# Mutations at the interface of an antibody Fv and UPF0235 protein E6H02_09830

The target is UPF0235 protein E6H02_09830, from the Terrabacteria group.

Target sequence: MKLLTGRMRVSVHVTPRARRAGIDRVEHNRFRVAVTAPPREGLANKAVVELLAEYFHVPRSRVRIIRGQAGRRKIVEISE

Starting Fv, with heavy and light chains each numbered sequentially: VH: QVQLQESGAELVRPGASVKLSCKASGYTFTFHYMNWVKQRPGQGLEWIGNIDPKKGETNYNQKFKDKATLTVDKSSNTAYIQLSSPTSEDSAVYYCTRPGPELSYWGQGTTLTVSA VL: DIQLTQSPALMSASPGEKVTMTCSASSSVYFMYWYQQKPRSSPKPWIYLTSNLVSGVPARFSGSGSGTSYSLTISSMEAEDAATYYCQQSKNGRWTFGGGTKLELK

Predicted structure:
Amino acid sequence: MKLLTGRMRVSVHVTPRARRAGIDRVEHNRFRVAVTAPPREGLANKAVVELLAEYFHVPRSRVRIIRGQAGRRKIVEISE
Amino acid sequence: QVQLQESGAELVRPGASVKLSCKASGYTFTFHYMNWVKQRPGQGLEWIGNIDPKKGETNYNQKFKDKATLTVDKSSNTAYIQLSSPTSEDSAVYYCTRPGPELSYWGQGTTLTVSA
Amino acid sequence: DIQLTQSPALMSASPGEKVTMTCSASSSVYFMYWYQQKPRSSPKPWIYLTSNLVSGVPARFSGSGSGTSYSLTISSMEAEDAATYYCQQSKNGRWTFGGGTKLELK
């Protein structure tokens, strides 16, 4: 995945309270993410950010949920 | 196409500081961590540390924090590892590697020999 | 830091045999990566994100596991599979490698 402007946005469908953490790329910019954290606001979101940072091998500070903080479908930005 | 080209083999005397390089091409240098890995002859792989090429921020394996200094030159897309006060324990192959989720790239390795 | 223990350190297999080697983590990780290394060669990425084969890796290889327990399996040993295999984790951007499993052709 190449950055044209030093930013990348991906859509994420989140399954909270999963038995195991996991991430699958279903299209170039679309992911399914499973986290063990409960669906309480903040806990699941923190886990999503951690997992995507691991997936892309970037610092957590570069991964930010920009839309859908309260829902299962989110837009996440990975920035330089 | 992504390439990591490491500097050539080095033979140094104990105590003579040495700096190895890794020139990157084919991707946005500042987006990804650059990692360094050490392998002594007949031994396993050891992570030395990494550097964020954008900000120059580093993370080190505790074992190497007083031995290795990681830097970058963004204008030449080059990462460096400097080894202070080399001893025979530092004789090894040094790899630079840029991980990716689906495709990771490794340099060819630089052999450093520290002779008494 | 998270320690990775590979087992066995050394094993042999005849052509056609099923091979399984393991990698245990001292605490839970998200993903496991595997590398194949032959003498006088750099490590080659082999399996990424626990179970995905790097392009060009033969389909007889597979990876599995979660939490602290991971494995690499070869469904049917071939001579070219003789190599040392390393596992690696990257949690919080800090890497560790297992000590390696050397697989020899019997």

All structures and effects on binding described here come from computation, not from experiment.

## Contacts around target Glu54, His57 and Arg62

Step 1 puts valine in place of heavy Pro101, which rests on target Tyr55, and lysine in place of light Tyr33, which hydrogen-bonds to target His57. Carrying these mutations, the binder is predicted to attach much less firmly. Valine reaches target Tyr55 and His57, but lysine only grazes His57. Heavy Phe31 also loses its backbone hydrogen bond to target Arg62, and heavy Glu102 its salt bridge to target Arg25, suggesting a wider disturbance. The starting design remains the parent, the best design so far, on which the next step builds.

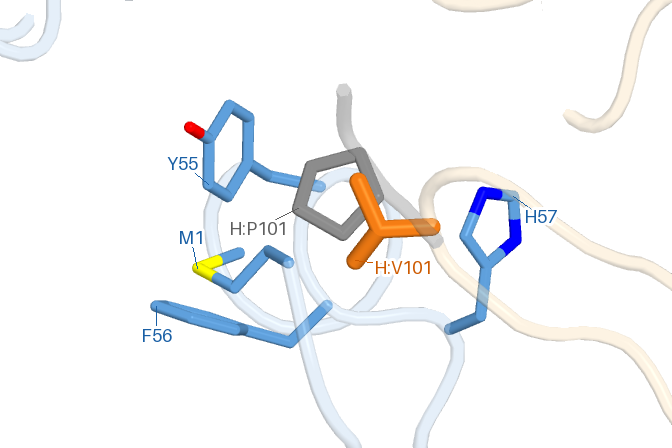
Valine in place of heavy Pro101 near target Tyr55 and His57, with the old side chain gray, the new one orange and target residues blue. In every panel, a dashed line is a polar contact in that particular model; the text counts only contacts that most of the models share.

Step 2 tests tryptophan in place of heavy Phe31 and glycine in place of light Asn92. The phenylalanine lies against target Leu3, Val58 and Ile78, while the asparagine brushes target Glu54. With both introduced, we expect roughly steady binding, and the parent stays. Tryptophan keeps the backbone bond to target Arg62 and trades Val58 for Gly6, Ser79 and Glu80, possibly an even exchange. Glycine remains peripheral.

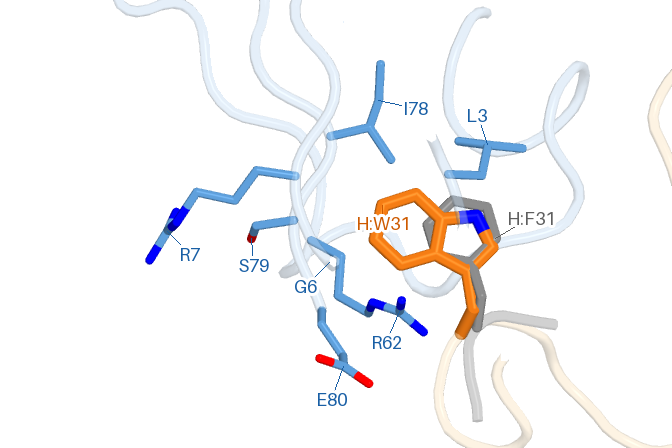
Tryptophan in place of heavy Phe31, with target Leu3, Arg62, Ile78 and Glu80.

Step 3 introduces asparagine in place of heavy Gly100, which scarcely meets target His57, and isoleucine in place of light Phe31, which covers target Ile23, Leu51 and Glu54. Under these mutations, predicted affinity goes down, and neither is kept. Asparagine adds no contact, and isoleucine retains only target Ile23. Reduced packing or the loss of glycine's backbone freedom could be responsible.

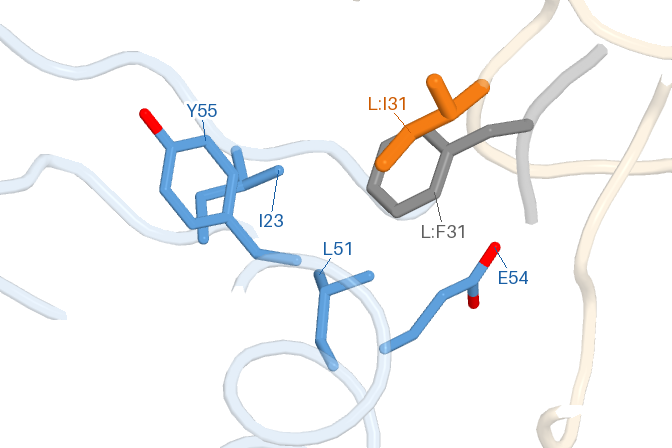
Isoleucine in place of light Phe31, with target Ile23, Leu51, Glu54 and Tyr55.

Step 4 combines serine in place of heavy Pro99, which sits against target His57, with aspartate in place of light Ser90, a hydrogen-bond partner of target Glu54. This variant is expected to bind far more weakly than the parent and is dropped. It has no reliable modelled placement, so its contacts are unknown. Repulsion between the aspartate and target Glu54 is one plausible cause.

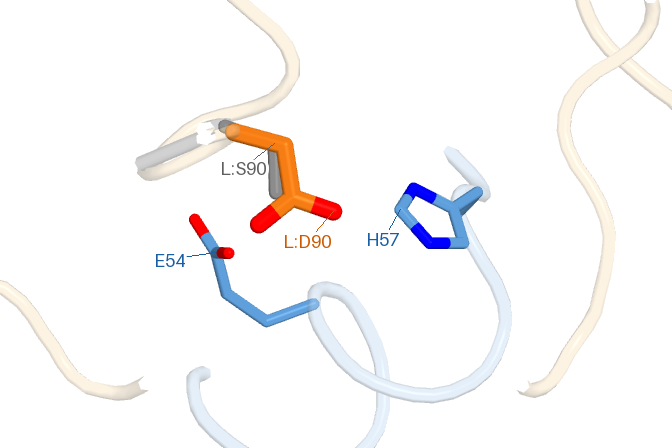
Aspartate in place of light Ser90 near target Glu54 and His57, with the variant overlaid on the parent's pose.

## The loops facing target Tyr55 to Ser61

Step 5 puts valine in place of heavy Thr30 and tyrosine in place of heavy Pro101. The threonine hydrogen-bonds to target Glu80 and, through its backbone, to Arg62, while the proline contacts target Tyr55. With this pair, the binder is predicted to hold much less firmly, so the parent stands. Its position on the target is too uncertain to assign contacts. Valine lacks threonine's hydroxyl and tyrosine removes proline's constraint on the loop, and either could matter.

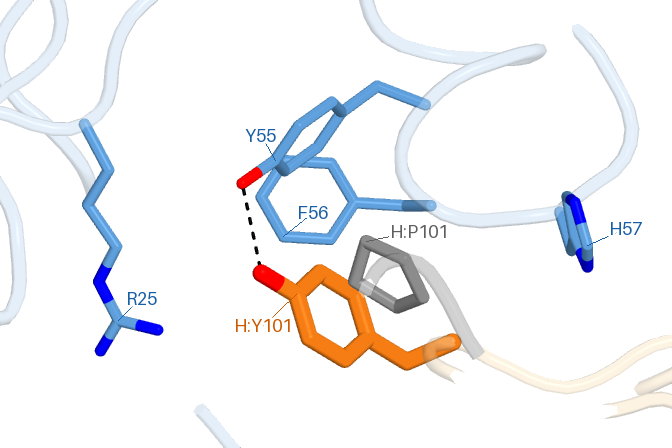
Tyrosine in place of heavy Pro101, with target Arg25, Tyr55, Phe56 and His57.

Step 6 tests phenylalanine in place of heavy His32, which just reaches target Phe56, and alanine in place of heavy Pro99, which leans on target His57. If we introduce both, the prediction is tighter binding, and the variant becomes the parent. Phenylalanine settles against target Val58, alanine preserves the His57 contact, and heavy Lys54 gains a hydrogen bond to the backbone of target Glu80. Covering the nonpolar valine probably helps, although the two mutations' contributions cannot be separated.

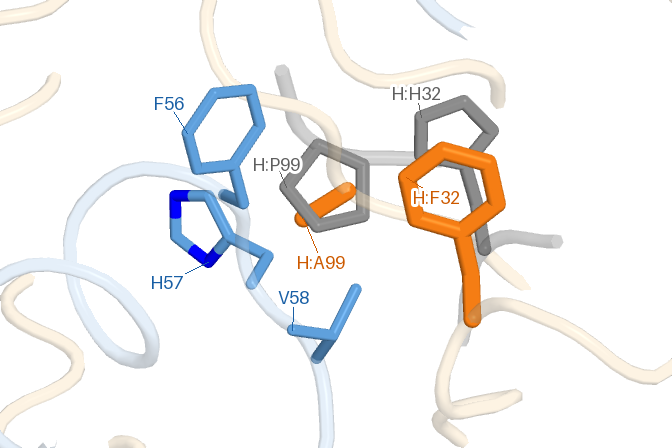
Phenylalanine in place of heavy His32 and alanine in place of heavy Pro99, with target Phe56, His57 and Val58.

Step 7 introduces arginine in place of heavy Lys55, which skims target Ser61, and isoleucine in place of light Leu49, which lies on target Tyr55. Under these mutations, computed affinity holds about steady, and the parent is retained. Both new residues repeat the old contacts, as seems reasonable for exchanges that preserve charge and hydrophobicity.

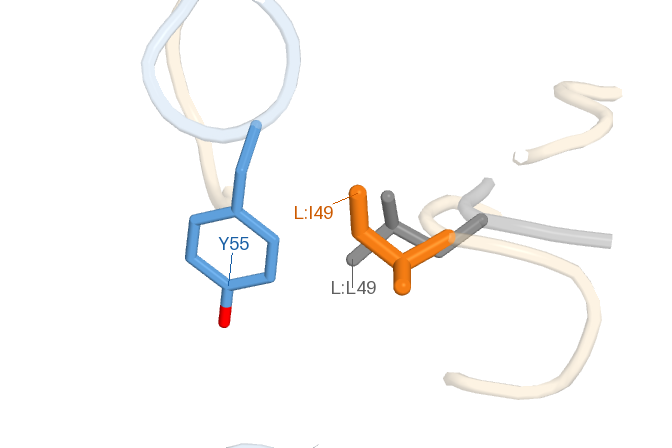
Isoleucine in place of light Leu49, beside target Tyr55.

Step 8 pairs serine in place of heavy Thr28 with leucine in place of light Phe31. The threonine hardly touches target Glu80, while the phenylalanine now contacts target Ile23, Glu54 and Tyr55. The variant is expected to bind more strongly than the parent, and both mutations are carried forward. Serine hydrogen-bonds to target Glu80, though heavy Lys54 loses its bond to that residue's backbone, and leucine keeps only target Tyr55. The serine bond may account for the gain, but evidently reduced packing at light position 31 need not be costly.

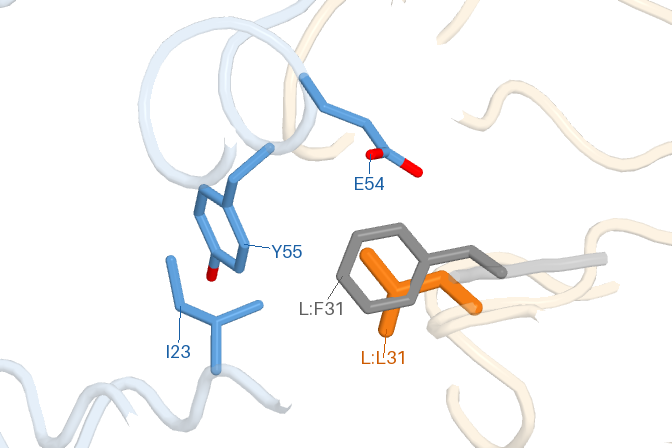
Leucine in place of light Phe31, with target Ile23, Glu54 and Tyr55.

## The target's His57 to Pro59 loop and its surroundings

Step 9 puts asparagine in place of heavy Ser28, the partner of target Glu80, and glutamate in place of heavy Tyr33, which lies across target Val58 and Pro59. Carrying both, the binder is predicted to attach far less firmly, and the pair is discarded. The new residues keep the same partners, so the contacts do not explain the drop. Holding a charged glutamate against nonpolar side chains may carry a heavy desolvation cost.

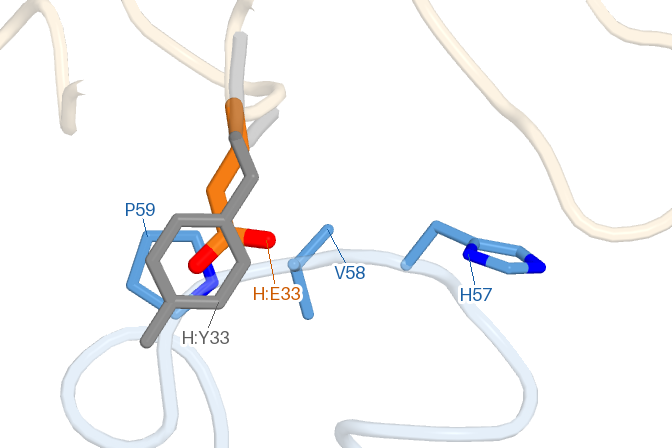
Glutamate in place of heavy Tyr33, with target His57, Val58 and Pro59.

Step 10 tests phenylalanine in place of heavy Tyr33, over target Val58 and Pro59, and histidine in place of heavy Lys54, alongside target Arg62. With these introduced, we expect looser binding, and the parent stays. Phenylalanine keeps the packing and adds target His57, including a bond between backbones, while histidine shifts to target Glu80. Light Leu31 gains target Ile23, but packing is lost between heavy Phe31 and target Arg62 and between light Tyr33 and target His57. These losses may outweigh the gains.

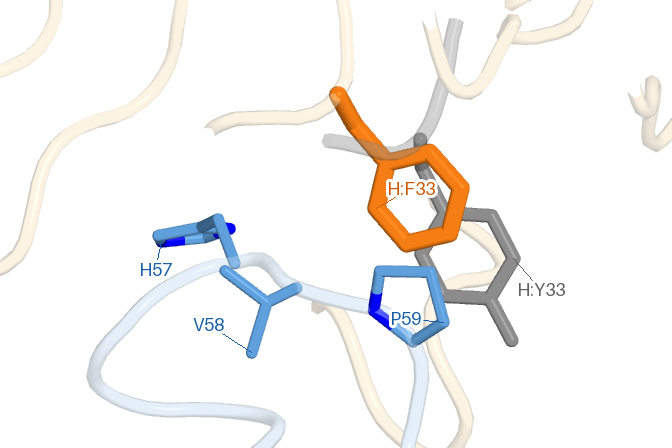
Phenylalanine in place of heavy Tyr33, with target His57, Val58 and Pro59.

Step 11 introduces arginine in place of light Ser28 and phenylalanine in place of light Ser90. In this parent, the first serine grazes target Arg20 and the second target Glu54 and His57. Under these mutations, predicted affinity falls, and neither is adopted. Arginine brings its positive charge close to target Arg20. Phenylalanine presses on target Glu54 and His57, while light Lys91 loses its backbone bond to that glutamate. Both repulsion and the lost bond plausibly contribute.

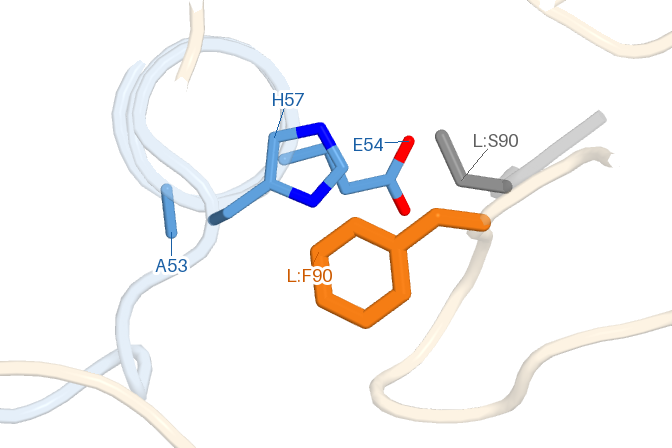
Phenylalanine in place of light Ser90, with target Ala53, Glu54 and His57.

Step 12 combines tryptophan in place of heavy Lys54, which contacts target Arg62, with glutamine in place of heavy Gly100, which brushes target Phe56 and His57. This variant is expected to bind much more weakly than the parent and is set aside. Tryptophan still meets target Arg62, and glutamine adds only glancing contacts with target Lys2 and Leu3. The contacts offer no clear cause, though a loop that needs glycine would also fit step 3.

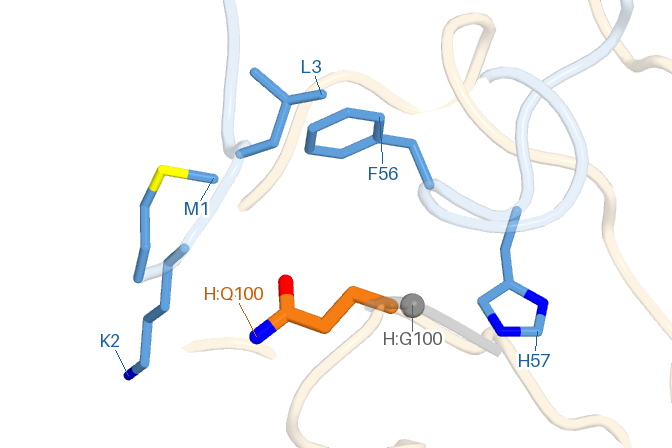
Glutamine in place of heavy Gly100, with target Lys2, Leu3, Phe56 and His57.

Step 13 puts arginine in place of heavy Phe31 and glutamate in place of heavy Lys54. Both old residues touch target Arg62, and the phenylalanine also spans target Leu3, Val58 and Ile78 to Glu80. So mutated, the binder is predicted to hold far less firmly, and the parent stands. Arginine retains only target Leu3, bonding to its backbone, and glutamate finds no lasting partner. Heavy Gly100 and light Tyr30 gain hydrogen bonds to target His57 and Glu50, respectively. However, heavy Thr30 loses its bond to target Arg62, and heavy Phe32 and Pro101 lose their packing on target Val58 and Phe56. Removing the broad aromatic contact probably loosens this region.

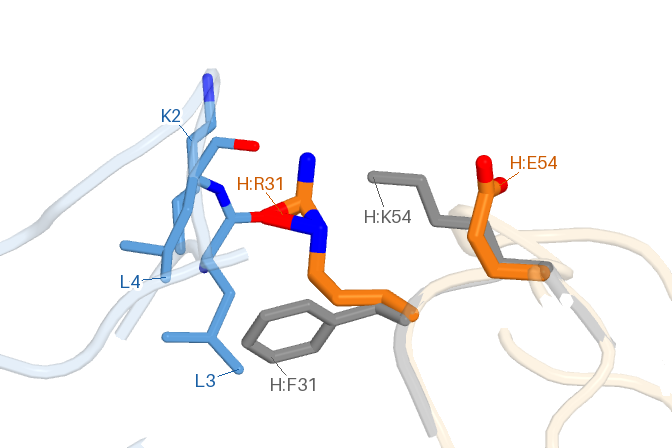
Arginine in place of heavy Phe31 and glutamate in place of heavy Lys54, with target Lys2, Leu3 and Leu4 and the parent overlaid on the new pose.

## The surface from target Ala21 to Phe56

Step 14 tests aspartate in place of heavy Lys55, in faint contact with target Ser61, and phenylalanine in place of heavy Pro101, now against target Tyr55 and Phe56. If we introduce both, the prediction is much looser binding, so neither is kept. Aspartate has no stable contact, while phenylalanine keeps proline's partners and adds target Met1 and Leu3. Extra packing may be unable to compensate for an altered loop shape, though the charge reversal could also contribute.

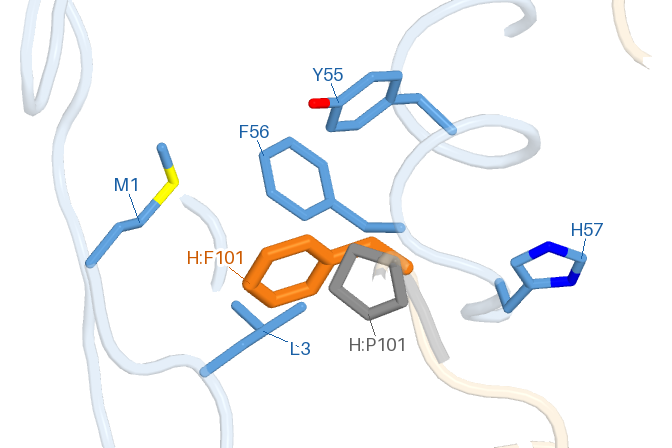
Phenylalanine in place of heavy Pro101, with target Met1, Leu3, Tyr55 and Phe56.

Step 15 pairs glutamate in place of heavy Thr30, whose backbone bonds to target Arg62, with phenylalanine again in place of heavy Pro101, on target Tyr55 and Phe56. Under these mutations, computed affinity drops sharply, and the parent is unchanged. No dependable arrangement of the complex emerges. Glutamate might repel target Glu80, but the loss of proline is the feature shared with steps 1, 5 and 14.

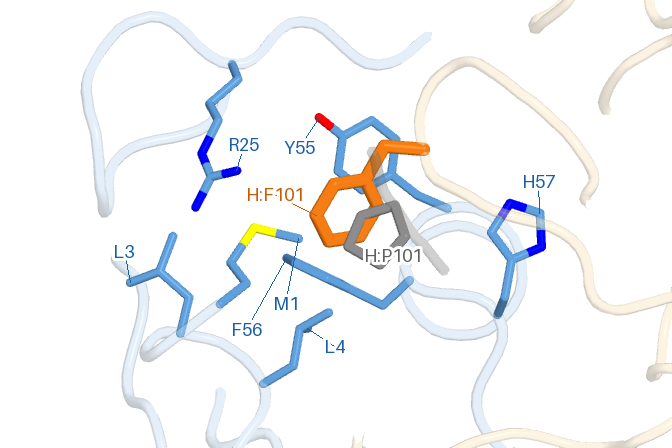
Phenylalanine in place of heavy Pro101, with target Leu3, Arg25, Tyr55 and Phe56.

Step 16 introduces alanine in place of light Tyr30, which covers target Ala21, Leu51 and Glu54, and asparagine in place of light Gly93, which has no persistent target contact. The variant is expected to bind more strongly than the parent and replaces it. Alanine only skims the surface, but asparagine hydrogen-bonds to the backbone of target Ala53 and Val58. Heavy Tyr33 gains a backbone bond with target His57, and light Leu31 adds target Ile23 and Glu54. The new bonds, perhaps with room freed by alanine, may seat the binder more closely.

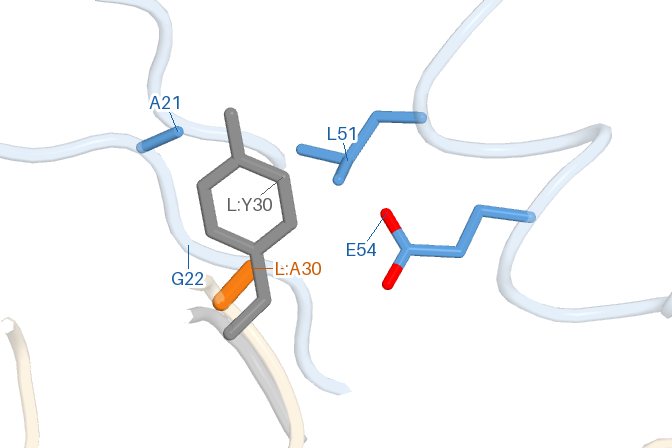
Alanine in place of light Tyr30, with target Ala21, Gly22, Leu51 and Glu54.

Step 17 puts alanine in place of heavy Ser28, which bonds to target Glu80, and tyrosine in place of light Leu31, which contacts target Ile23, Glu54 and Tyr55. Carrying these, the binder is predicted to attach much less firmly, and both are dropped. Alanine touches target Glu80 without bonding, while tyrosine keeps target Tyr55 and bonds to the Ile23 backbone. Light Asn93 gains contact with target His57, but heavy Tyr33, light Ser66 and light Ser90 lose their bonds to target His57, Arg20 and Glu54, respectively. The larger ring may displace this network, compounding the loss of the serine hydroxyl.

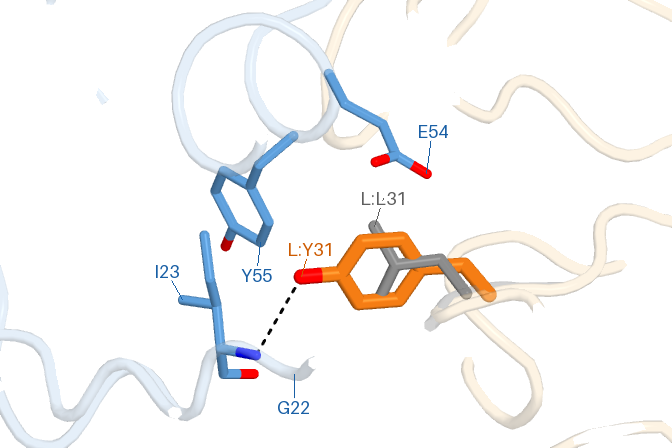
Tyrosine in place of light Leu31, with target Gly22, Ile23, Glu54 and Tyr55.

## The whole interface

The best design comes from step 16. It carries heavy Ser28, Phe32 and Ala99 with light Ala30, Leu31 and Asn93. Its interface is modelled with confidence, and its predicted binding is far stronger than that of the starting Fv.

Final sequence: VH: QVQLQESGAELVRPGASVKLSCKASGYSFTFFYMNWVKQRPGQGLEWIGNIDPKKGETNYNQKFKDKATLTVDKSSNTAYIQLSSPTSEDSAVYYCTRAGPELSYWGQGTTLTVSA VL: DIQLTQSPALMSASPGEKVTMTCSASSSVALMYWYQQKPRSSPKPWIYLTSNLVSGVPARFSGSGSGTSYSLTISSMEAEDAATYYCQQSKNNRWTFGGGTKLELK

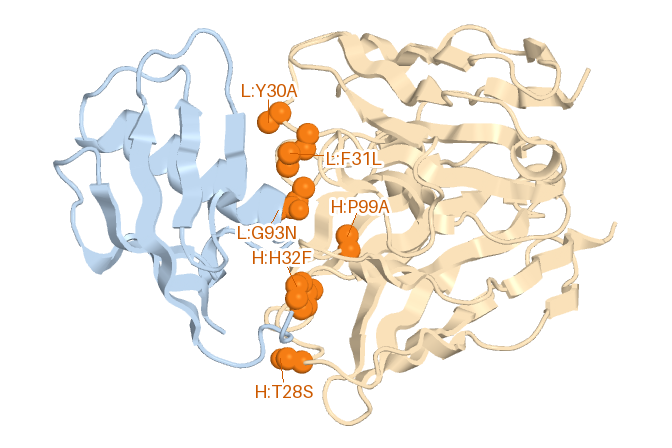
The final complex, with the target pale blue, the binder pale orange and side chains that differ from the start as orange spheres.

On the heavy chain, the predictions favor aromatic residues at positions 31 to 33, covering target Val58, Pro59 and Ile78. Around them, small hydroxyl residues at 28 and 30 bond to target Glu80, and heavy Asp52 pairs with target Arg62. Heavy Ala99, Gly100 and Pro101 are the preferred combination opposite target Tyr55 to His57.

On the light chain, they favor alanine at 30 together with leucine at 31, and an aliphatic residue at 49 against target Tyr55. Hydrogen bonds complete the fit: light Tyr33 to target His57, light Ser66 to target Arg20, light Ser90 and the Lys91 backbone to target Glu54, and light Asn93 to the target backbone.

The predictions disfavor charges at heavy positions 31 and 33, like charges beside target Arg20 or Glu54, bulk at light position 90, and replacement of heavy Gly100 or Pro101, even when contacts are added. Because every step changes two residues, these preferences for individual positions remain inferences.